Substitutions in a nanobody designed against Abyssibacter DOPA 4,5-dioxygenase

The target is a DOPA 4,5-dioxygenase from Abyssibacter, possibly a single domain of the protein. The site comprises a helix, neighbouring strands and adjoining loops. All structures and changes in binding described here are computed, and none is measured.

Target sequence: MIVQAASHPAWFHLHIYFDAQTQATARQLRQQILMEDWPLAYVGTLIPHAIGPHPRPMFELHAASAHLDAVCARLEARRGPHSVLIHPVQADEYAAHTRDARWLGPALALRLDRL

Starting nanobody: QVQLQESGGGLVQAGGSLRLSCAASGNIDSIENMGWYRQAPGKERELVASIIDDSLTKYADSVKGRFTISRDNAKNTVYLQMNSLKPEDTAVYYCAASEGVYRPIPGYKGDGNLYWGQGTQVTVSS

Co-folded model of the target and the binder:
């Protein structure tokens, strides 16, 4: 079995979940991320409904693998009540959202049939 | 779809000023971020300035203090006031718009909705 650099993901997506009661704190967290210029390629808008595999409202972040640890450490300190899904970007999306996923805070039941 | 229409480019002597405009039209309700990129011959496209809604701005170091981005959300138009222009500012300037906030990071091929204008030439003569 051979493992090469091509089998290591270059990019990760992070999804920060909220609900109606925590939308204001999600918005505040997103504003902090933007104001502090975190090492991210993309900061998504708040999506106020379930979409695709995501069972709750969320916004997403895209991070290069080199910056992932720094982004996760900041999120661990700042996320408050918000669960965070962290997954690699790879062709096998099912594995990305299951076997290869990490969670900060309580894990949510993803809508895996929507991948 | 979102369409971006740029105007205001042209030829100007070093030390002069230009004001670029970019109007967004189409399905624009979700556009949060607008900005300007530029590409000189033989160089990579680079961020010049961006603005989120009408207040949170970001500038390339090479233009700080000389360029000012502003946005009129009622008109969905972004402006770039370029003062104290230098020959090295010569480039094609592209308006860009997106739902979220992108940063120009080499190698990123994200799947977000990033829209581009056709570009407007700015030429600064010495």
């Amino acid at each position: 079995m051979i493992v090469q650099a091509a089998s290591h993901p270059a990019w990760f997506h992070l999804h920060i979940y909220f609900d109606a009661q925590t939308q204001a704190t999600a918005r505040q967290l997103r504003q902090q991320i933007l104001m502090e210029d975190w090492p991210l390629a993309y900061v998504g808008t708040l999506i106020p409904h379930a979409i695709g595999p995501h069972p709750r409202p969320m916004f997403e972040l895209h991070a290069a693998s080199a910056h992932l640890d720094a982004v996760c450490a900041r999120l661990e300190a700042r996320r408050g009540p918000h669960s965070v899904l962290i997954h690699p970007v790879q062709a096998d999306e099912y594995a990305a959202h299951t076997r290869d996923a990490r969670w900060l805070g309580p894990a949510l039941a993803l809508r895996l049939d929507r991948l | 779809q979102v369409q971006l229409q740029e105007s205001g480019g042209g030829l100007v002597q070093a030390g002069g000023s230009l004001r670029l405009s970019c109007a967004a039209s189409g399905n624009i309700d979700s556009i949060e971020n607008m900005g300007w990129y530029r590409q000189a011959p033989g160089k990579e496209r680079e961020l010049v300035a961006s603005i989120i809604d009408d207040s949170l701005t970001k500038y390339a170091d090479s233009v700080k203090g000389r360029f000012t981005i502003s946005r009129d959300n009622a008109k969905n138009t972004v402006y770039l006031q370029m003062n104290s222009l230098k020959p090295e500012d010569t480039a094609v300037y592209y308006c860009a718009a997106s739902e979220g906030v992108y940063r120009p990071i080499p190698g990123y091929k994200g799947d977000g909705n990033l829209y581009w204008g056709q570009g407007t030439q700015v030429t600064v003569s010495s």

Numbering is sequential along each chain and follows no antibody scheme. In the starting model, nanobody E32 (CDR1) and K58 (CDR2) form salt bridges with target R30 and D37, respectively, while nanobody L56 and V101 pack against target L34. CDR3 runs alongside target residues 40–45, with backbone hydrogen bonds from its V101 to target V43 and from its R103 to target A41. Each variant is made from, and compared with, the best design so far.

(1) G100W and R103F alter CDR3, where G100 grazes target R30 and residues 42–45, and R103 pairs with target D37. The variant underperforms severely in silico. No reliable complex emerges. Tryptophan may be too large for a position so close to the target, although the substitutions cannot be separated.

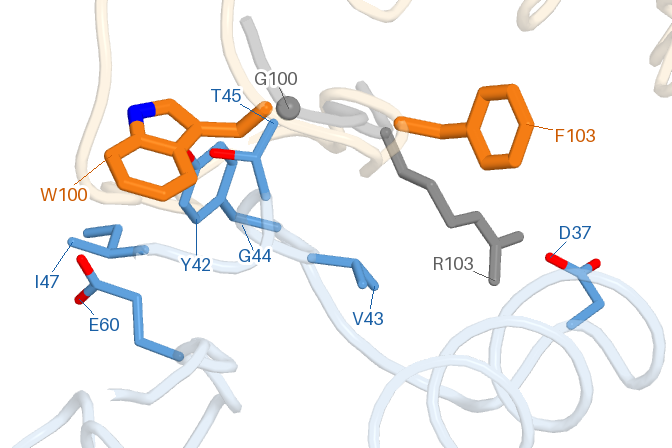
G100W and R103F overlaid on the earlier pose near target D37 and Y42–T45, with old side chains gray, new ones orange and target residues blue. These views use one predicted model apiece and draw its polar contacts as dashes; the text follows the consensus of the predictions, so the two can differ.

(2) G100A adds just a methyl group at the same glycine, and I105L changes a CDR3 residue resting on target L40 and A41. Predicted affinity is much lower. A100 packs against target Y42, but L105 keeps only target A41, and nanobody L56 leaves target L34. Even a methyl may push the nanobody out of position.

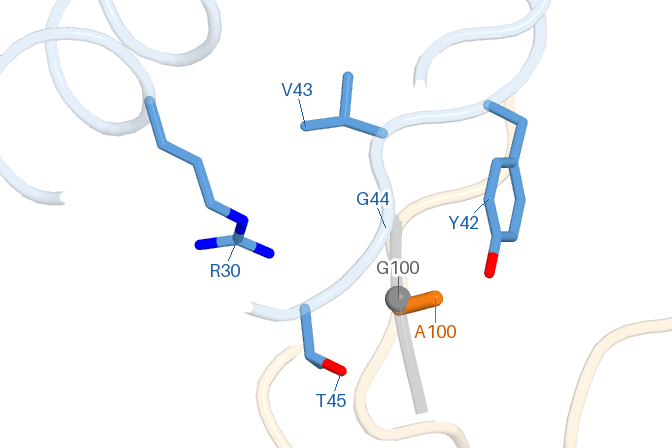
G100A with target R30 and Y42–T45.

(3) G100R alone replaces the glycine lying against target residues 42–45. By the model, the variant is far less likely to bind, and it has no dependable pose. This isolates position 100, which probably lacks room for the side chain or needs a backbone conformation that favors glycine.

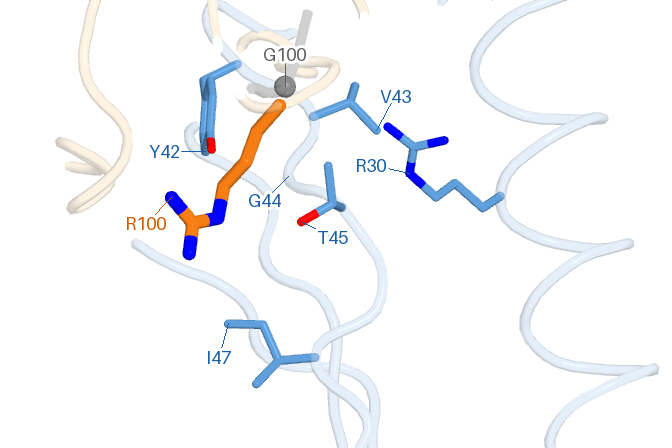
G100R overlaid on the earlier pose, beside target R30, Y42–T45 and I47.

(4) G100A is combined with Y108F in CDR3. Y108 packs against target W11, A41 and H62 and hydrogen-bonds to that histidine. The pair is predicted to be strongly deleterious. The model cannot place the nanobody with confidence; crowding at 100, loss of the hydroxyl at 108, or both could be responsible.

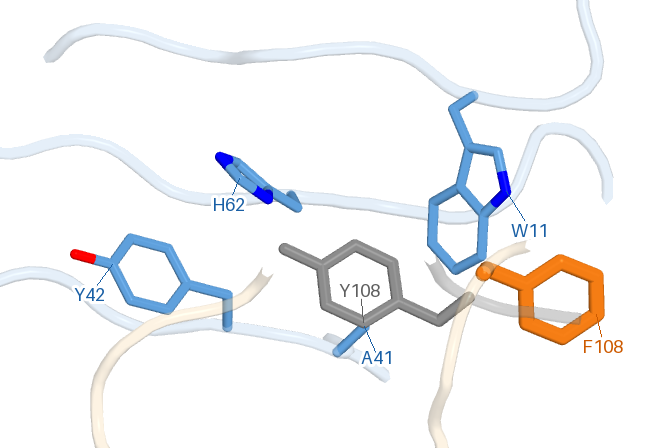
Y108F with target W11, A41, Y42 and H62.

(5) K58R and R103Y change the residues paired with target D37, while E99R reverses a CDR3 charge that brushes target T45. This variant outperforms the start in silico and becomes the best design so far. R58 keeps the salt bridge, and R99 remains peripheral. Y103 gives up its salt bridge but retains the backbone bond and packs on target L40 and A41. An aromatic ring may suit this nonpolar patch, though no substitution can be credited individually.

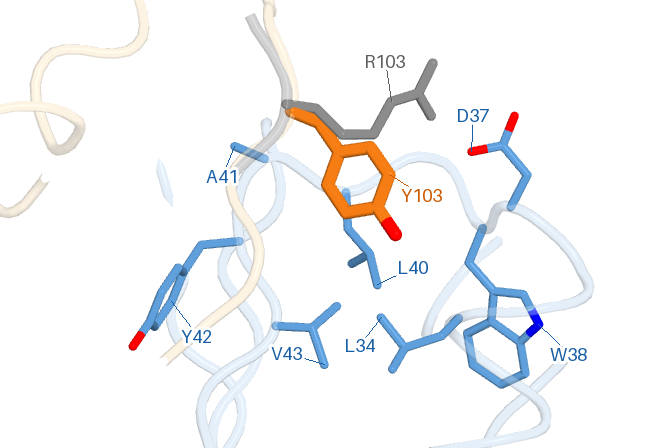
R103Y with target L34, D37, L40 and A41.

(6) L114R replaces a CDR3 leucine that has no persistent contact with the target. Predicted affinity is higher, and the substitution is carried forward. R114 also makes no lasting contact, but neighbouring N113 gains a hydrogen bond to target Y42. The effect is presumably indirect, perhaps through loop conformation.

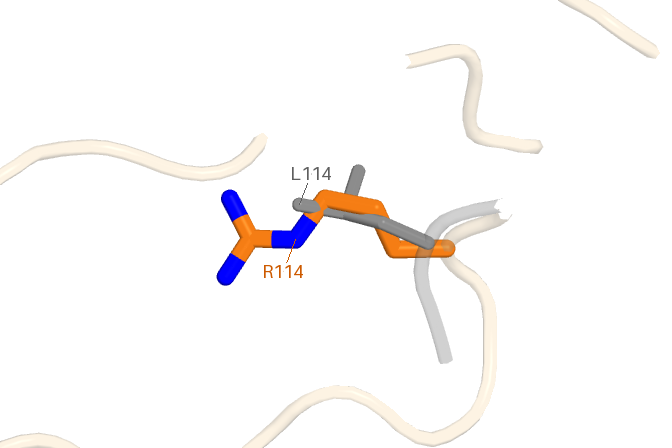
L114R, with no target residue near enough to be drawn.

(7) S55D in CDR2 and G112P in CDR3 change residues that make no steady contact, and R58K restores lysine opposite target D37. The variant is much less likely to bind, by the model. K58 keeps the salt bridge and adds a hydrogen bond to the backbone of target L34, while nanobody N113 loses its bond to target Y42. These contacts hardly explain so large a drop; proline may distort CDR3.

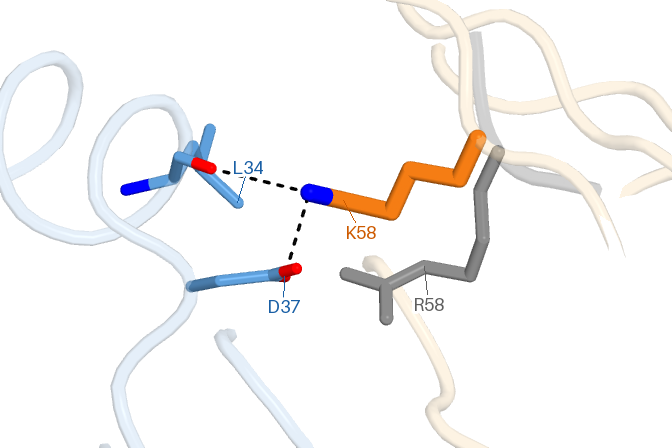
R58K with target L34 and D37.

(8) Y102F removes the hydroxyl from a CDR3 ring lying on target Y42, and I105Y enlarges a residue now touching target W11, L40 and A41. Together they are predicted to be deleterious. F102 packs as before. Y105 leaves target L40 and reaches target A64 and H67, hydrogen-bonding to the latter. The added contacts evidently bring no net advantage.

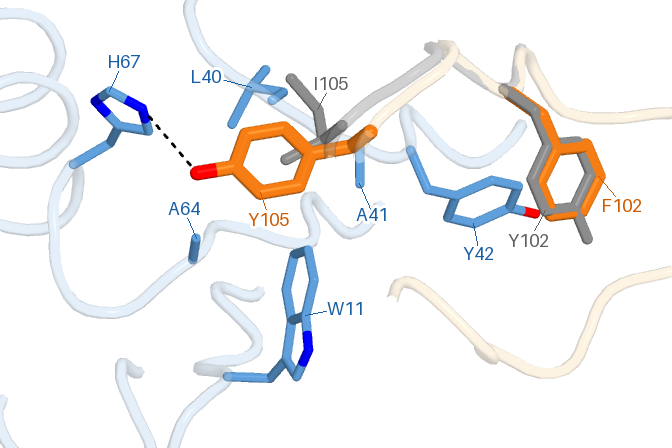
I105Y and Y102F with target W11, A41, Y42, A64 and H67.

(9) I105K and Y108R put positive charges in place of residues covering target W11 and A41. Predicted affinity falls sharply. K105 loses steady contact and R108 retains only target W11, although nanobody R58 gains a bond to the backbone of target L34. Flexible, charged side chains probably fit this largely nonpolar surface poorly.

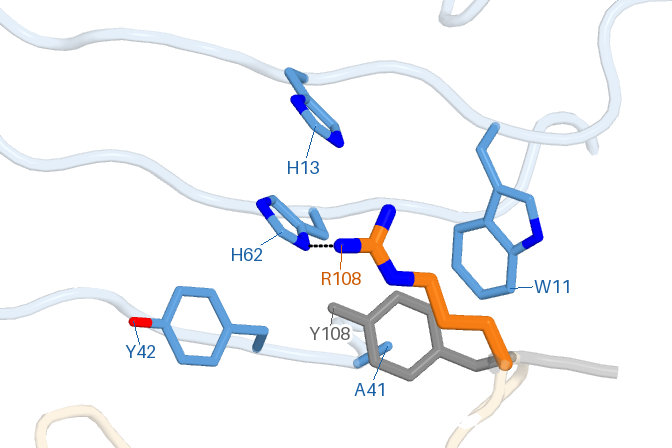
Y108R with target W11, A41, Y42 and H62.

(10) Y103L, I105L and Y108F alter the CDR3 side chains that surround target A41. In silico, the variant underperforms by a wide margin. L103 preserves the earlier contacts and L105 adds target H67, but F108 trades target A41, Y42 and H62 for A64 while keeping W11. Nanobody N113 also loses its hydrogen bond. The missing hydroxyl may normally hold ring 108 in place.

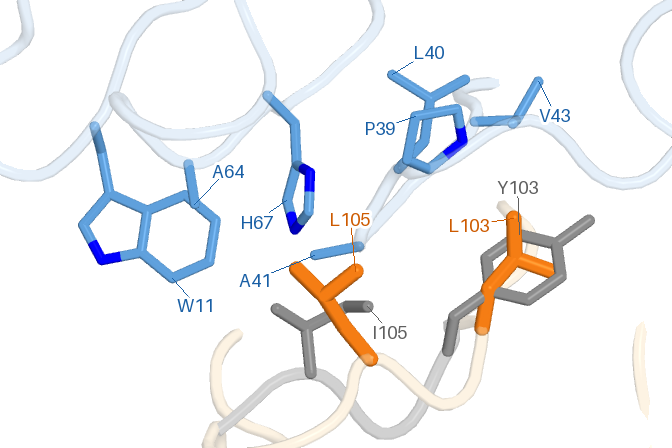
Y103L and I105L with target W11, L40, A41 and H67.

(11) Y103L is paired with I105Y, replacing both residues that pack on target L40. The model rates binding as less likely. L103 keeps the tyrosine's contacts, and Y105 again shifts toward target A64 and H67. The loss is smaller than in variant 10, consistent with a benefit from retaining Y108, although position 105 also differs.

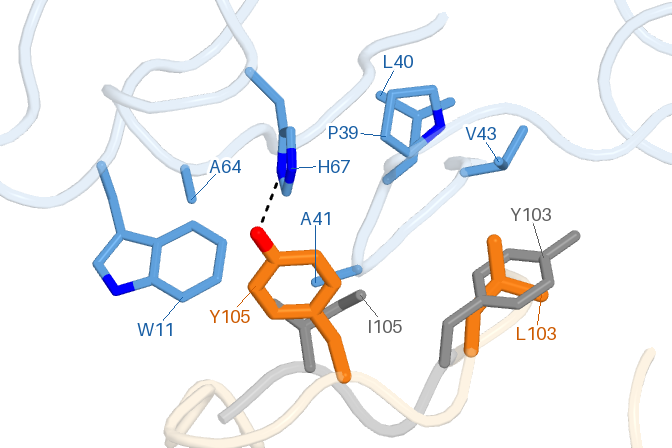
I105Y and Y103L with target W11, L40, A41, A64 and H67.

(12) R99N removes a charge near target T45, and Y103F removes the hydroxyl from the ring on target L40 and A41. The variant underperforms in silico. N99 only skims target Y42 and T45, F103 adds packing on target L34, and nanobody N113 loses its hydrogen bond. The charge or the hydroxyl may matter, but the contacts do not show which.

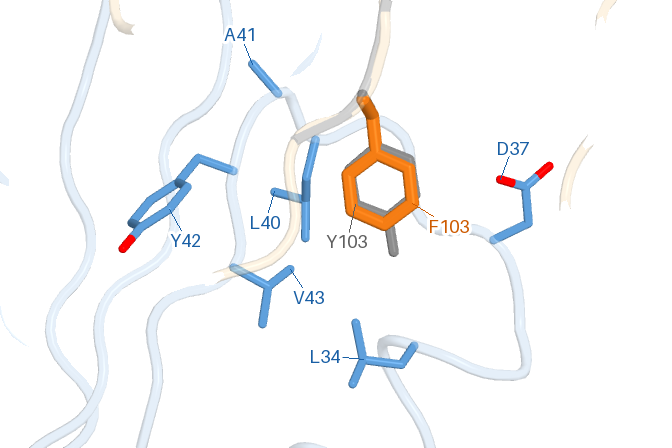
Y103F with target L34, D37, L40 and A41.

(13) G107V, Y108S and N113V replace a CDR3 glycine grazing target W11, the tyrosine bonded to target H62, and the asparagine bonded to target Y42. The combination is predicted to be highly deleterious. No trustworthy pose remains. Loss of the ring at 108 is a plausible cause, as is valine restricting the loop.

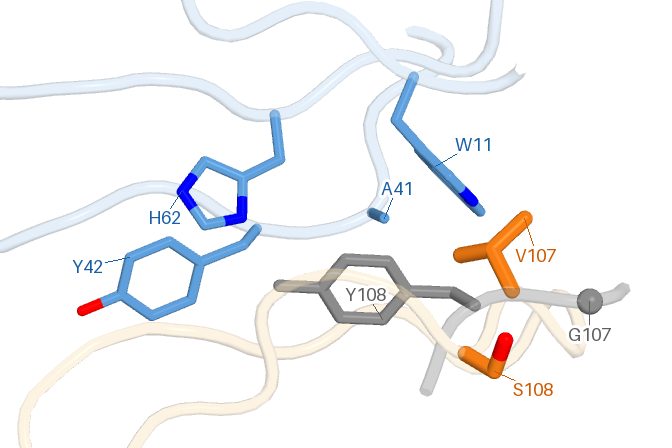
Y108S and G107V with target W11, A41, Y42 and H62.

(14) I105S shortens the side chain on target W11, L40 and A41, and N113G removes the one bonded to target Y42. Predicted affinity rises, making this the best design so far. S105 touches only target A41, and G113 has no stable contact. The contacts do not explain the gain, though smaller residues may let CDR3 settle more easily. The N113 hydrogen bond is thus dispensable here.

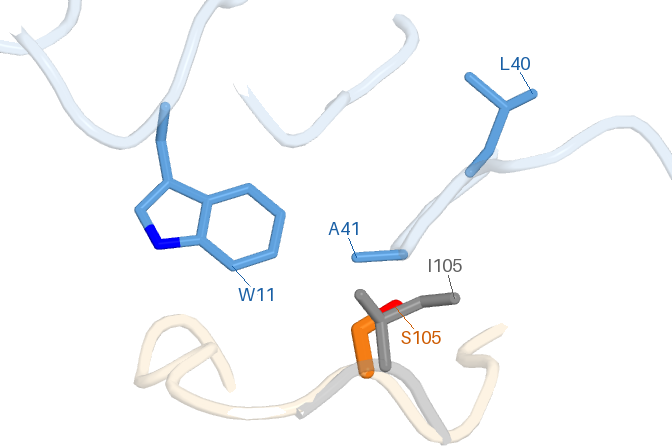
I105S with target W11, L40 and A41.

(15) R99E, Y103R and S105I restore starting residues at positions that skim target R30 and T45 (99) or pack on target A41 (103 and 105). The reversions are jointly predicted to be deleterious. R103 regains its salt bridge to target D37 but loses target L40, and I105 adds target W11 and H67. E99 stays peripheral. Packing at 103 may be worth more than the salt bridge, or glutamate may be unfavorable near target R30.

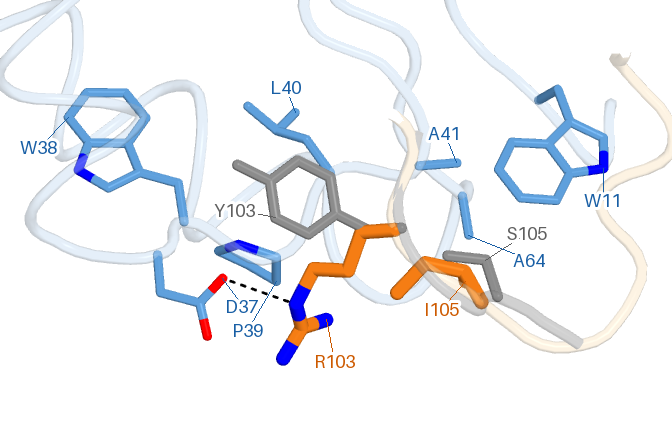
Y103R and S105I with target W11, D37, L40 and A41.

(16) G107E adds an acidic side chain to the glycine that lightly touches target W11. The variant is less likely to bind, by the model. E107 makes the same marginal contact, so the cost may lie in the loop's backbone, where glycine permits tighter turns.

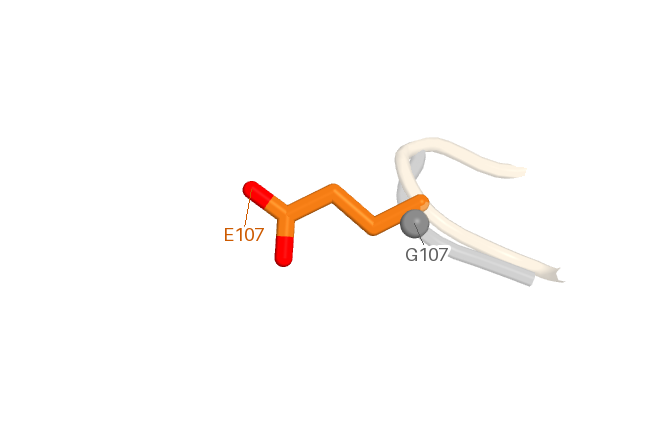
G107E, with no target residue within drawing range.

(17) R58K, now on its own, exchanges the basic residue paired with target D37. It is predicted to be neutral, and R58 is retained. Lysine forms the same salt bridge, so either cation appears adequate. This suggests that the other substitutions drive the changes in variants 5 and 7.

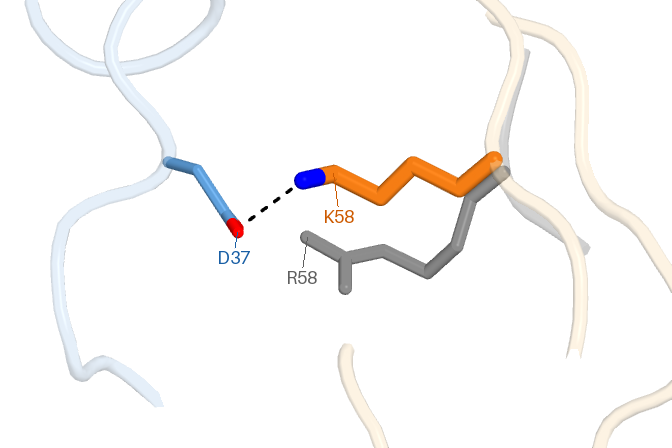
R58K with target D37.

(18) G100A, Y103W and Y108H change the glycine beside target residues 42–45, the ring on target L40 and the ring bonded to target H62. Predicted affinity is far lower. The model finds no convincing pose. As with every earlier change at 100 or 108, the loss is large, so tryptophan at 103 cannot be judged separately.

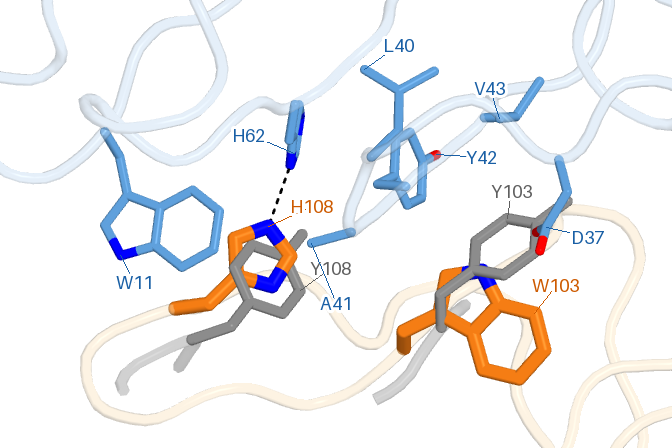
Y108H and Y103W with target W11, L40, A41, Y42 and H62.

The best design overall is variant 14, carrying K58R, E99R, R103Y, I105S, N113G and L114R. It far outperforms the start in silico, and its interface is predicted with confidence.

Final nanobody: QVQLQESGGGLVQAGGSLRLSCAASGNIDSIENMGWYRQAPGKERELVASIIDDSLTRYADSVKGRFTISRDNAKNTVYLQMNSLKPEDTAVYYCAASRGVYYPSPGYKGDGGRYWGQGTQVTVSS

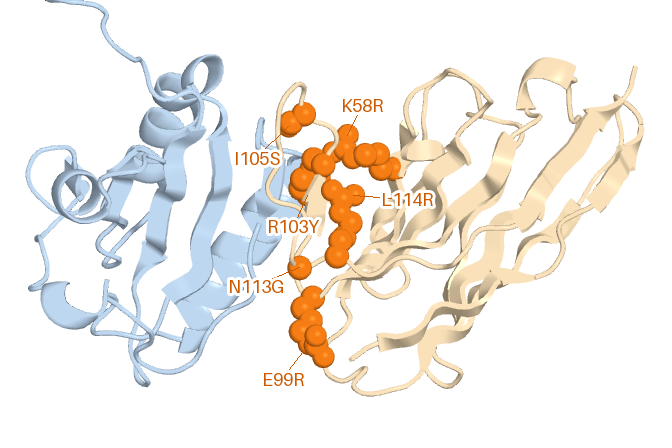
The final complex, with the target pale blue, the nanobody pale orange and side chains that differ from the start as orange spheres.

The predictions favor a CDR3 that lies close against the target strand, with backbone hydrogen bonds from positions 101 and 103 to target V43 and A41. They favor glycine at 100 and 107, and tyrosine at 108 to cover target W11, A41 and Y42 and bond to target H62, although 108 is never changed alone. The best model also has Y102 on target Y42, Y103 on target L40 and A41, and a small serine at 105, each tested only in combination.

On the helix side, arginine or lysine at 58 serves target D37. Nanobody E32 pairs with target R30, and nonpolar I52, L56 and V101 cover target L34, though these positions are untested. Away from the main contacts, the predictions favor R114 over leucine, with R99 and G113 supported only as parts of combinations. They argue against any side chain at 100, against replacing Y108, and against bulky or charged residues at 105, even where these add contacts.